# Designing a minibinder for inorganic pyrophosphatase

The target is inorganic pyrophosphatase: MRSTTVLHPWHGASYGKNAPQRVNALIEISQGSRTKYEIDKTTGLLKLDRVVYSSFHYPVNYGFIPQTLGLDGDPLDILVLCSQSIQPLCLVEATVIGNMQMIDSGEEDDKIIAVATKDPSVNHITSIEHLPPHFINELKNYFEQYKVLENKEVRIEDFQSKEIAFNVISDSIKLYQEKFAS

The starting binder is: MSLSERVYEAFARAMSAIAEAGRRRGASYLEVRKALQRLYLAYLRRYKEAGGDKELYRRFLERYYSQ

Folding the sequences together gives this model.
């Protein structure tokens, strides 16, 4: 262990004992924010990536599931629906309802869609099919456009069931364990 | 067999072959998953061209995540 006192949110927080149905989400970016934060992989500190100049704000709370690994080397991303903006670095129990399958520059980049388990305004939602079509279109518009200024092609391929999301989560946990725990 | 079924069978067979070859050469899980992801993205295109049979897609994903 390095002689730092900073808990690394990716490695030091758990994905949750009830995964994949309910997971812990470590929030990086609050709903409504124009500020793109991310956890620095080396230090574990919250790092300002950039201030987005567009008039578009994050439509949902955005973060990652601790102790997960995607094939791109990043932790698995998660979108957390909540009636409130959630502060960055907040750990939130989230009930998984689906997966947004993105293709980013020819590679798959999944984002789990979940609702805040402790928010009674949303915790009755159990499936992506129950979400308003307008909200689905808003997610699609935001994520297909947010990298346009970086000259990167992003396409939302599909919105997938929670059963597929469970597989994505379980696979990302196994990938993490293979790389970091042995 | 329908076109959808022929596409599914070919890709399911290729998936098993990739996993078996990885096991024989001692490849890491990560290496095997990366190869399987490339196959999955190829299947996704052919699945759509073959008519988008959602039941076969579901079965493909079950095998994919069980490798």
């Amino acid at each position: 262990m390095r002689s730092t006192t900073v808990l690394h949110p990716w490695h030091g927080a758990s994905y949750g004992k009830n995964a994949p149905q309910r997971v812990n989400a470590l929030i990086e970016i609050s709903q409504g924010s124009r500020t793109k934060y991310e956890i620095d992989k080396t230090t574990g500190l919250l790092k300002l990536d950039r201030v987005v100049y567009s008039s578009f704000h994050y439509p949902v709370n955005y973060g990652f599931i601790p102790q997960t690994l995607g094939l791109d080397g990043d932790p698995l991303d998660i979108l957390v629906l909540c009636s409130q903006s959630i502060q960055p670095l907040c750990l939130v129990e989230a009930t998984v309802i689906g997966n947004m399958q993105m293709i980013d520059s020819g590679e798959e980049d999944d984002k789990i869609i979940a609702v805040a388990t402790k928010d009674p305004s949303v915790n009755h939602i159990t499936s992506i099919e129950h979400l308003p079509p307008h909200f689905i279109n808003e997610l699609k518009n935001y994520f297909e456009q947010y990298k346009v200024l970086e000259n990167k092609e992003v396409r939302i391929e599909d919105f997938q069931s929670k059963e597929i999301a469970f597989n994505v989560i379980s696979d990302s946990i196994k990938l993490y364990q293979e790389k970091f725990a042995s | 067999m329908s076109l959808s079924e022929r596409v599914y069978e070919a890709f399911a067979r290729a998936m098993s072959a990739i996993a078996e070859a990885g096991r024989r050469r001692g490849a890491s899980y990560l290496e095997v998953r990366k190869a399987l992801q490339r196959l999955y993205l190829a299947y996704l295109r052919r699945y759509k061209e073959a008519g988008g049979d959602k039941e076969l897609y579901r079965r493909f994903l079950e095998r994919y995540y069980s490798q």

Every structure and binding outcome here comes from computation, and none has been measured.

## Helix 2 and the target's helical face

Does Q37->E, in the binder's helix 2, make a better, worse or equivalent binder? A far worse one, by prediction. Both side chains rest against the target's L71, but glutamate brings a negative charge close to the target's E108. That repulsion probably outweighs the contacts gained elsewhere, including hydrogen bonds from the binder's Y65 to the target's E108 and D110. The starting design remains the template, the best so far on which each trial builds.

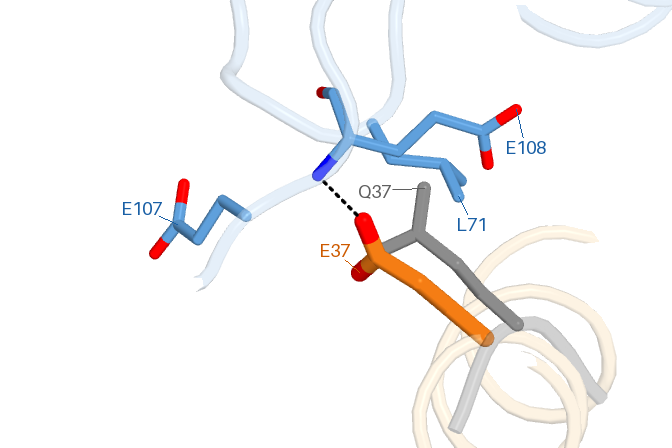
Q37->E near the target's L71, E107 and E108, with the old side chain gray, the new one orange and target residues blue. In every panel, a dashed line is a polar contact in that particular model; the text follows the consensus of the predictions, so the two can differ.

How is affinity expected to move with Y29->F, L30->P and L41->T, all in helix 2? Sharply down. Phenylalanine still lies against the target's K174 and L175, but it loses contact with E178 and lacks the hydroxyl that bonded to D171. Proline touches the target's L175 and E178 yet may strain the helix, while position 41 stays peripheral. The blame cannot be assigned to one change.

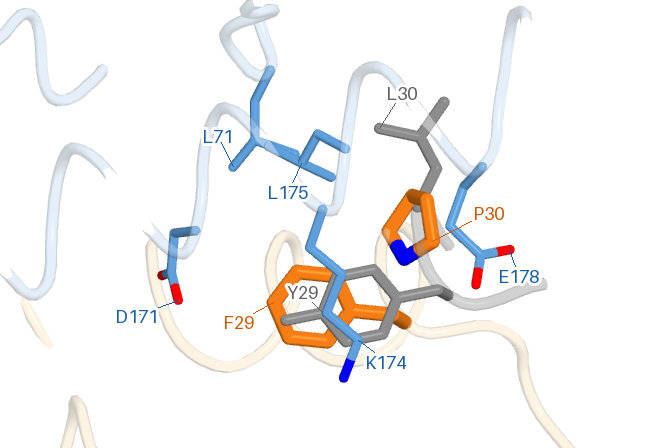
Y29->F and L30->P beside the target's D171, K174, L175 and E178.

Is predicted binding gained or reduced with Y29->W and L44->S in helix 2, plus Y65->H in helix 3? Greatly reduced, and no reliable complex emerges. Besides altering Y29, the trial replaces a leucine lying against the target's E157 and a tyrosine covering its N167 and V168. Disturbing these separate patches together may leave too little to anchor the binder.

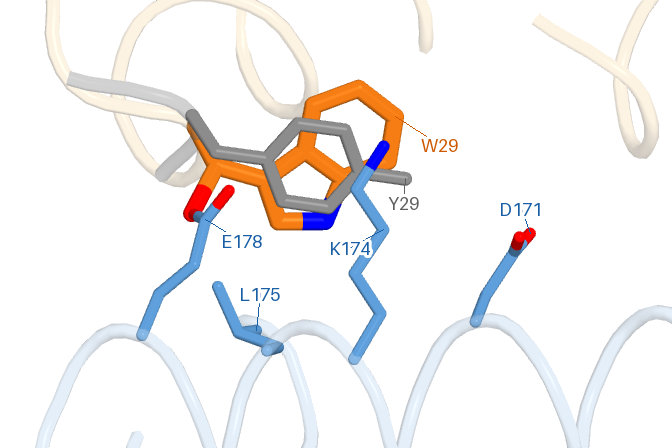
Y29->W with the target's D171, K174, L175 and E178.

Is the L30->G variant predicted to bind more strongly? Yes, more strongly. Leucine leaned on the target's L175, whereas glycine makes a backbone hydrogen bond to E178. The binder's R33 also loses its contact with L175. Removing the side chain plausibly lets the target's glutamate reach this end of helix 2. This variant becomes the template.

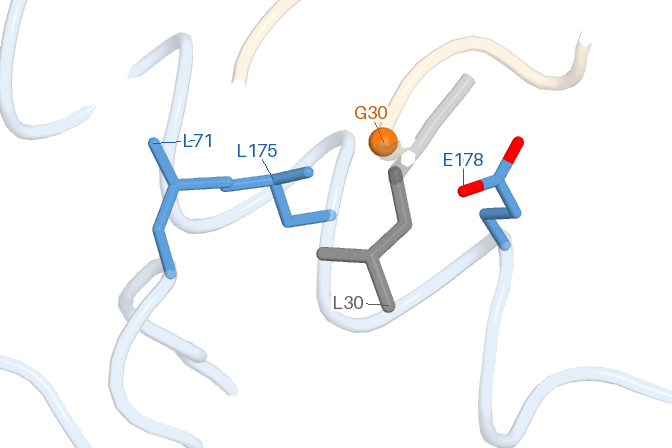
L30->G near the target's L71, L175 and E178.

## The surface facing the target's strands

Is modelled binding lower or higher after Y40->K and K48->L in helix 2, with L61->I in helix 3? Higher. Y40 hydrogen-bonded to the target's Q101 and lay against E108; lysine instead forms a salt bridge with E108, and the binder's Y57 takes over the bond to Q101. L48 gives up a salt bridge with the target's E157, and I61 keeps leucine's contact with I164. The new charge pairing is a plausible benefit, but this trial cannot separate the changes. All three enter the template.

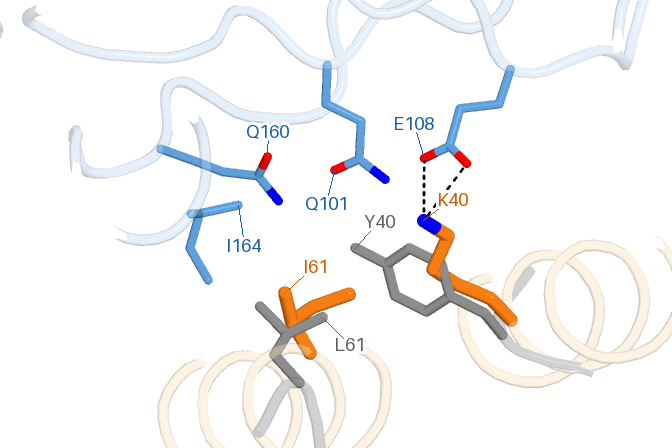
Y40->K and L61->I among the target's Q101, E108, Q160 and I164.

Does Y57->K, in helix 3, leave predicted binding intact? No, it impairs it severely, leaving no dependable binding arrangement. The tyrosine supplied the hydrogen bond to the target's Q101. Lysine can also donate hydrogen bonds, but its flexible chain probably cannot replace a hydroxyl held in position by a rigid ring.

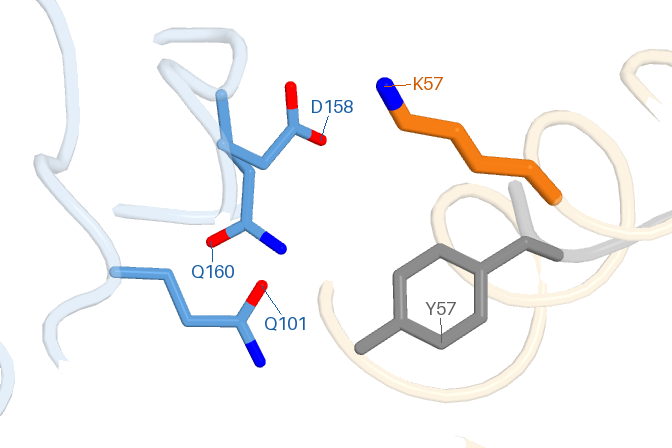
Y57->K overlaid on the template's pose, near the target's Q101, D158 and Q160.

Taken together, do Q37->E, L41->M and R45->E in helix 2 give a better, worse or equivalent binder? The prediction is far worse, with no trustworthy placement on the target. L41 only grazed the target's I103, G106 and E108, and R45 had no stable partner. Q37->E was already harmful alone, and the added negative charge at 45 may also suit this acidic surface poorly.

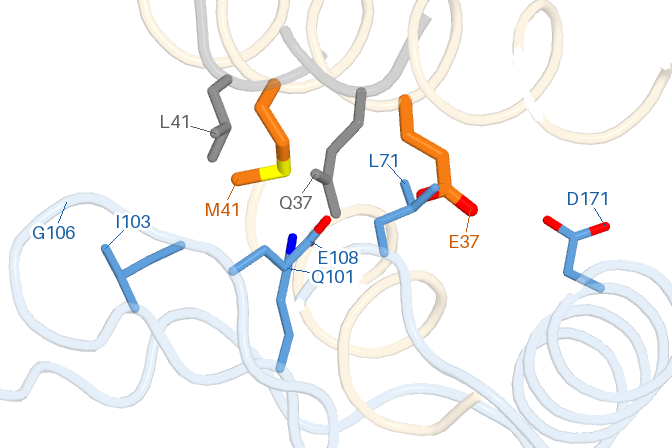
Q37->E and L41->M overlaid on the template's pose, with the target's L71, I103, G106 and E108.

What is the expected effect of L44->M on affinity? A large decrease, and the model cannot settle on a complex. In the template, leucine fits against the target's I103 and E157. Methionine is also hydrophobic, so its longer, unbranched shape may be the problem, though the contacts do not explain so large a loss.

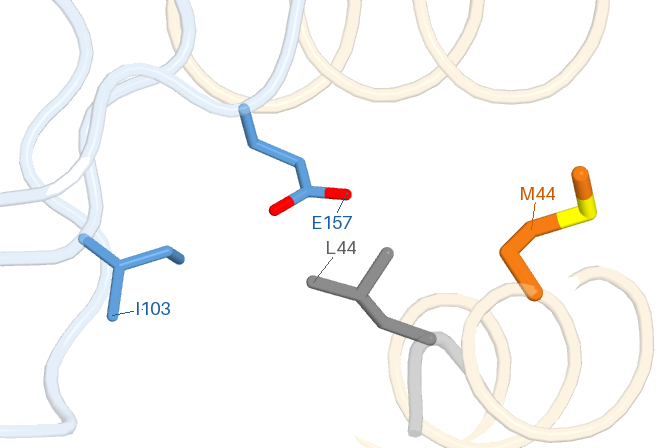
L44->M overlaid on the template's pose, beside the target's I103 and E157.

Do K40->S, Y57->F and Y65->N gain or reduce computed binding? They reduce it greatly, and no convincing complex remains. Serine removes the charge that paired with the target's E108, and phenylalanine the hydroxyl that bonded to Q101. Asparagine replaces the ring spread across the target's I164, N167, V168 and D171. Any of these losses could matter.

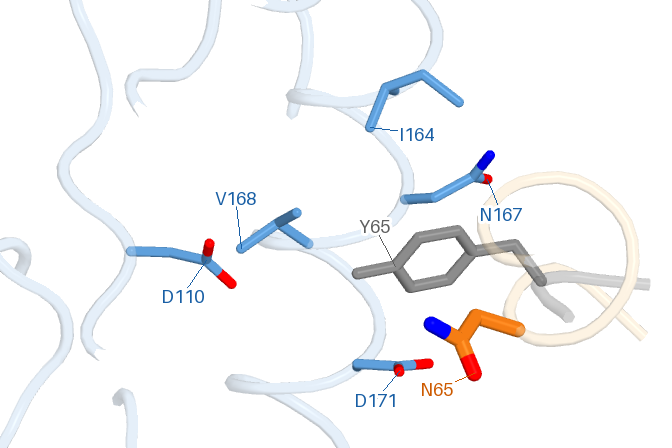
Y65->N overlaid on the template's pose, with the target's I164, N167, V168 and D171.

Is the K40->Y variant expected to be a stronger binder? No, much weaker, with no well-defined bound position. Losing the salt bridge to the target's E108 is a likely cause. Yet tyrosine was accommodated here before L48 and I61 arrived, so its effect seems to depend on the rest of the design.

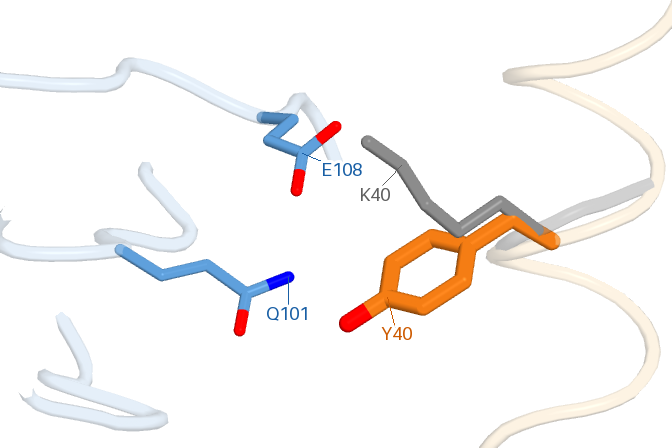
K40->Y overlaid on the template's pose, near the target's Q101 and E108.

## Around the target's D171 and I164

Is predicted binding lower or higher after R33->N, in helix 2? Far lower, and the binder finds no reliable placement. Arginine lay against the target's L71 and formed a salt bridge with D171. Short, neutral asparagine is unlikely to do both jobs.

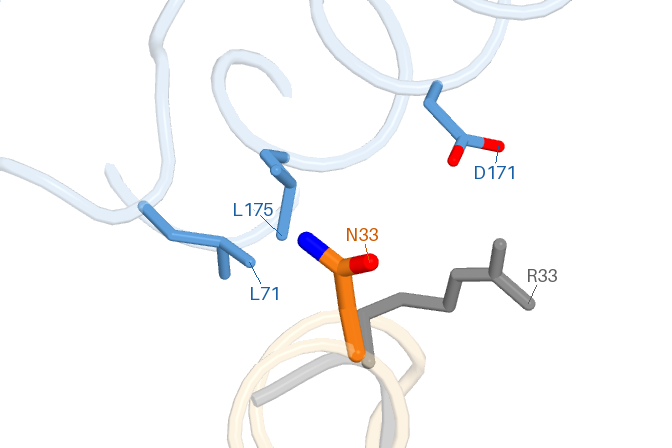
R33->N overlaid on the template's pose, with the target's L71, D171 and L175.

Does modelled binding stay intact with Y29->V in helix 2, and E62->Y and Y65->N in helix 3? No, it suffers badly, and no credible complex forms. E62 only brushed the target's I164, but both replaced tyrosines lay broadly against the target's helix. Losing those rings is the likelier cause, although the changes are not tested separately here.

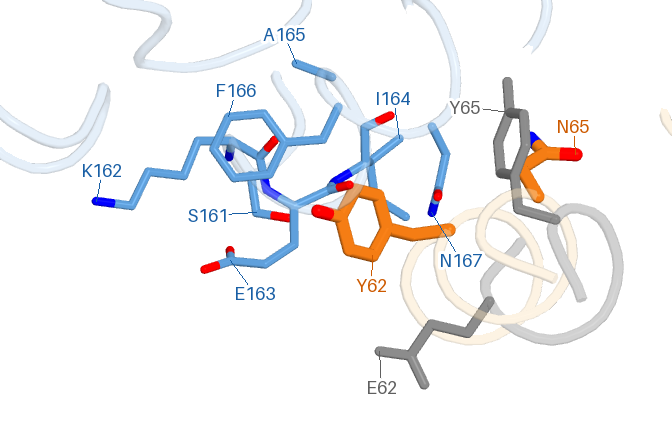
Y65->N and E62->Y overlaid on the template's pose, beside the target's S161 to N167.

## Along helix 2

Is the binder better, worse or equivalent with Q37->H, L41->M and L44->I? About equivalent, as computed. Histidine keeps the contact with the target's L71 and adds E108, while methionine remains as peripheral as L41. Isoleucine only skims the target's Q101 and E157, giving up leucine's closer fit, and the binder's R33 leaves L71. Gains and losses may cancel, and the template stays as it is.

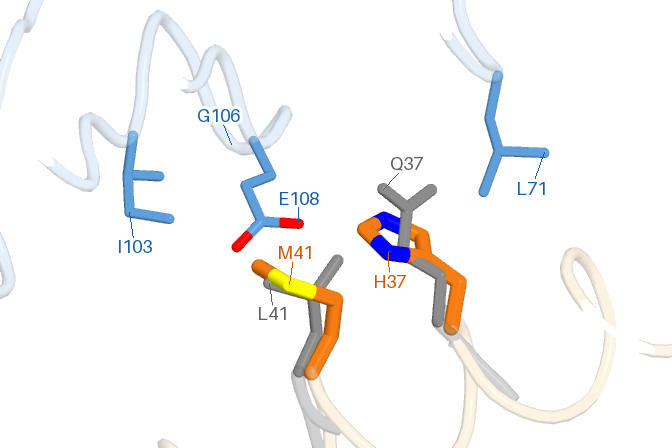
Q37->H and L41->M with the target's L71, I103, G106 and E108.

What happens to expected affinity with Q37->R? It decreases. Arginine keeps glutamine's contact with the target's L71, and adds a salt bridge to E107 and a hydrogen bond to the backbone of E108. These contacts look favorable and do not explain the result, a reminder that extra bonds need not improve a design.

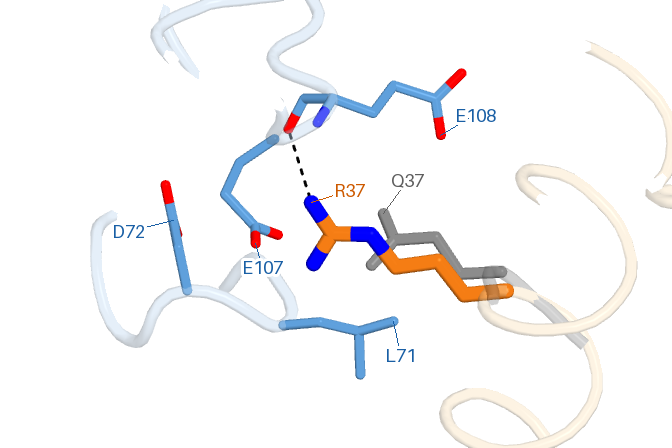
Q37->R near the target's L71, D72, E107 and E108.

Is binding predicted to be gained or reduced with L44->R? Reduced. Arginine forms a salt bridge with the target's E157, but gives up leucine's contact with I103 and approaches the like charge of R155. Although some contacts appear elsewhere, the binder's R33, Y57 and I61 lose their respective partners L71, Q101 and I164. The long, charged side chain seems to shift the whole interface.

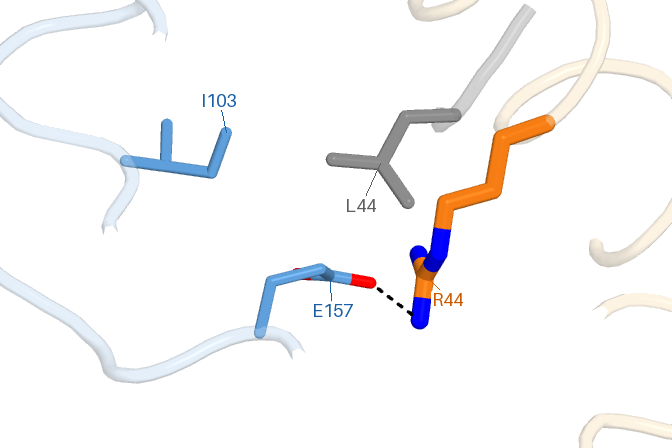
L44->R beside the target's I103 and E157.

Does the model make the Y29->L variant a stronger binder? No, a far weaker one, with no dependable complex. Tyrosine hydrogen-bonded to the target's D171 and lay against K174 and L175, while its backbone bonded to E178. Leucine keeps the hydrophobic character but lacks the ring and hydroxyl, which together probably secure this patch.

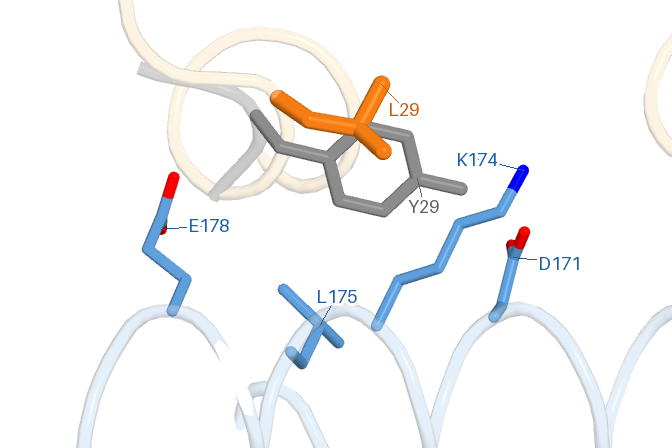
Y29->L overlaid on the template's pose, with the target's D171, K174, L175 and E178.

Is computed binding lower or higher after R33->V? Much lower, and the bound arrangement becomes uncertain. Valine lacks both arginine's reach toward the target's L71 and its charge for pairing with D171. Since asparagine fares as poorly, a long, positive side chain appears to matter here.

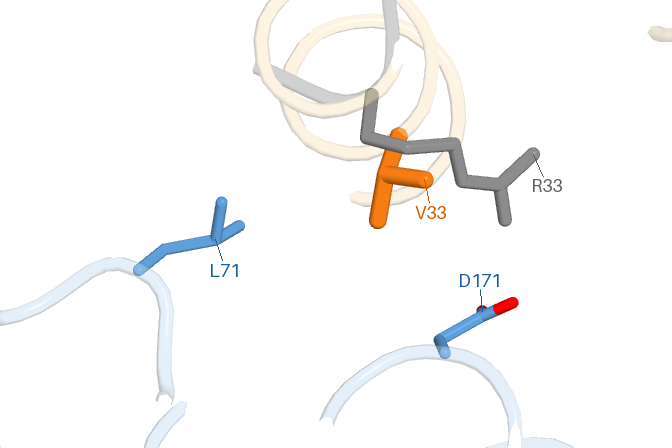
R33->V near the target's L71 and D171.

## What the target wants

The best design carries L30->G, Y40->K, K48->L and L61->I. It is predicted to bind far better than the starting design, with a confidently modelled interface.

Its sequence is: MSLSERVYEAFARAMSAIAEAGRRRGASYGEVRKALQRLKLAYLRRYLEAGGDKELYRRFIERYYSQ

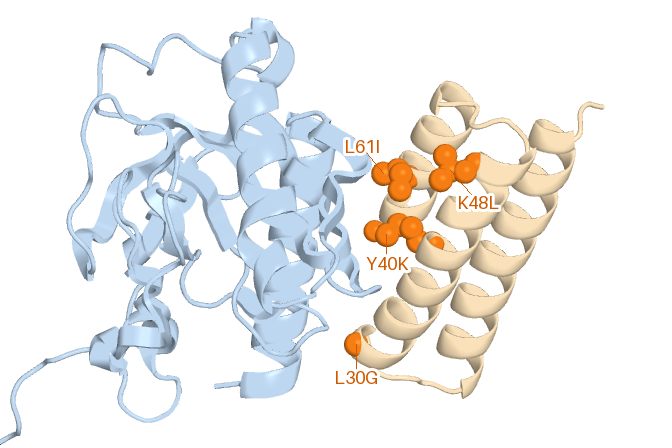
The whole final complex, with the target pale blue, the binder pale orange and side chains that differ from the start as orange spheres.

Against the target's helix, the predictions favor tyrosine at binder position 29 and arginine at 33, both engaging D171, and glycine at 30, whose backbone bonds to E178. In helix 3, I61 and Y65 cover the target's I164, with Y65 extending over N167, V168 and D171, though neither position is varied alone.

Toward the target's strands, the predictions favor lysine at 40 for E108, tyrosine at 57 for Q101, and leucine at 44 against I103 and E157. Position 37, beside the target's L71, suits neutral glutamine, and histidine is tolerated in one combination.

The predictions argue against glutamate or arginine at 37, methionine or arginine at 44, shortening R33, and replacing Y29 or Y57. Although this target surface is acidic, a new salt bridge does not by itself improve predicted binding, and the side chain's fit appears to matter as well.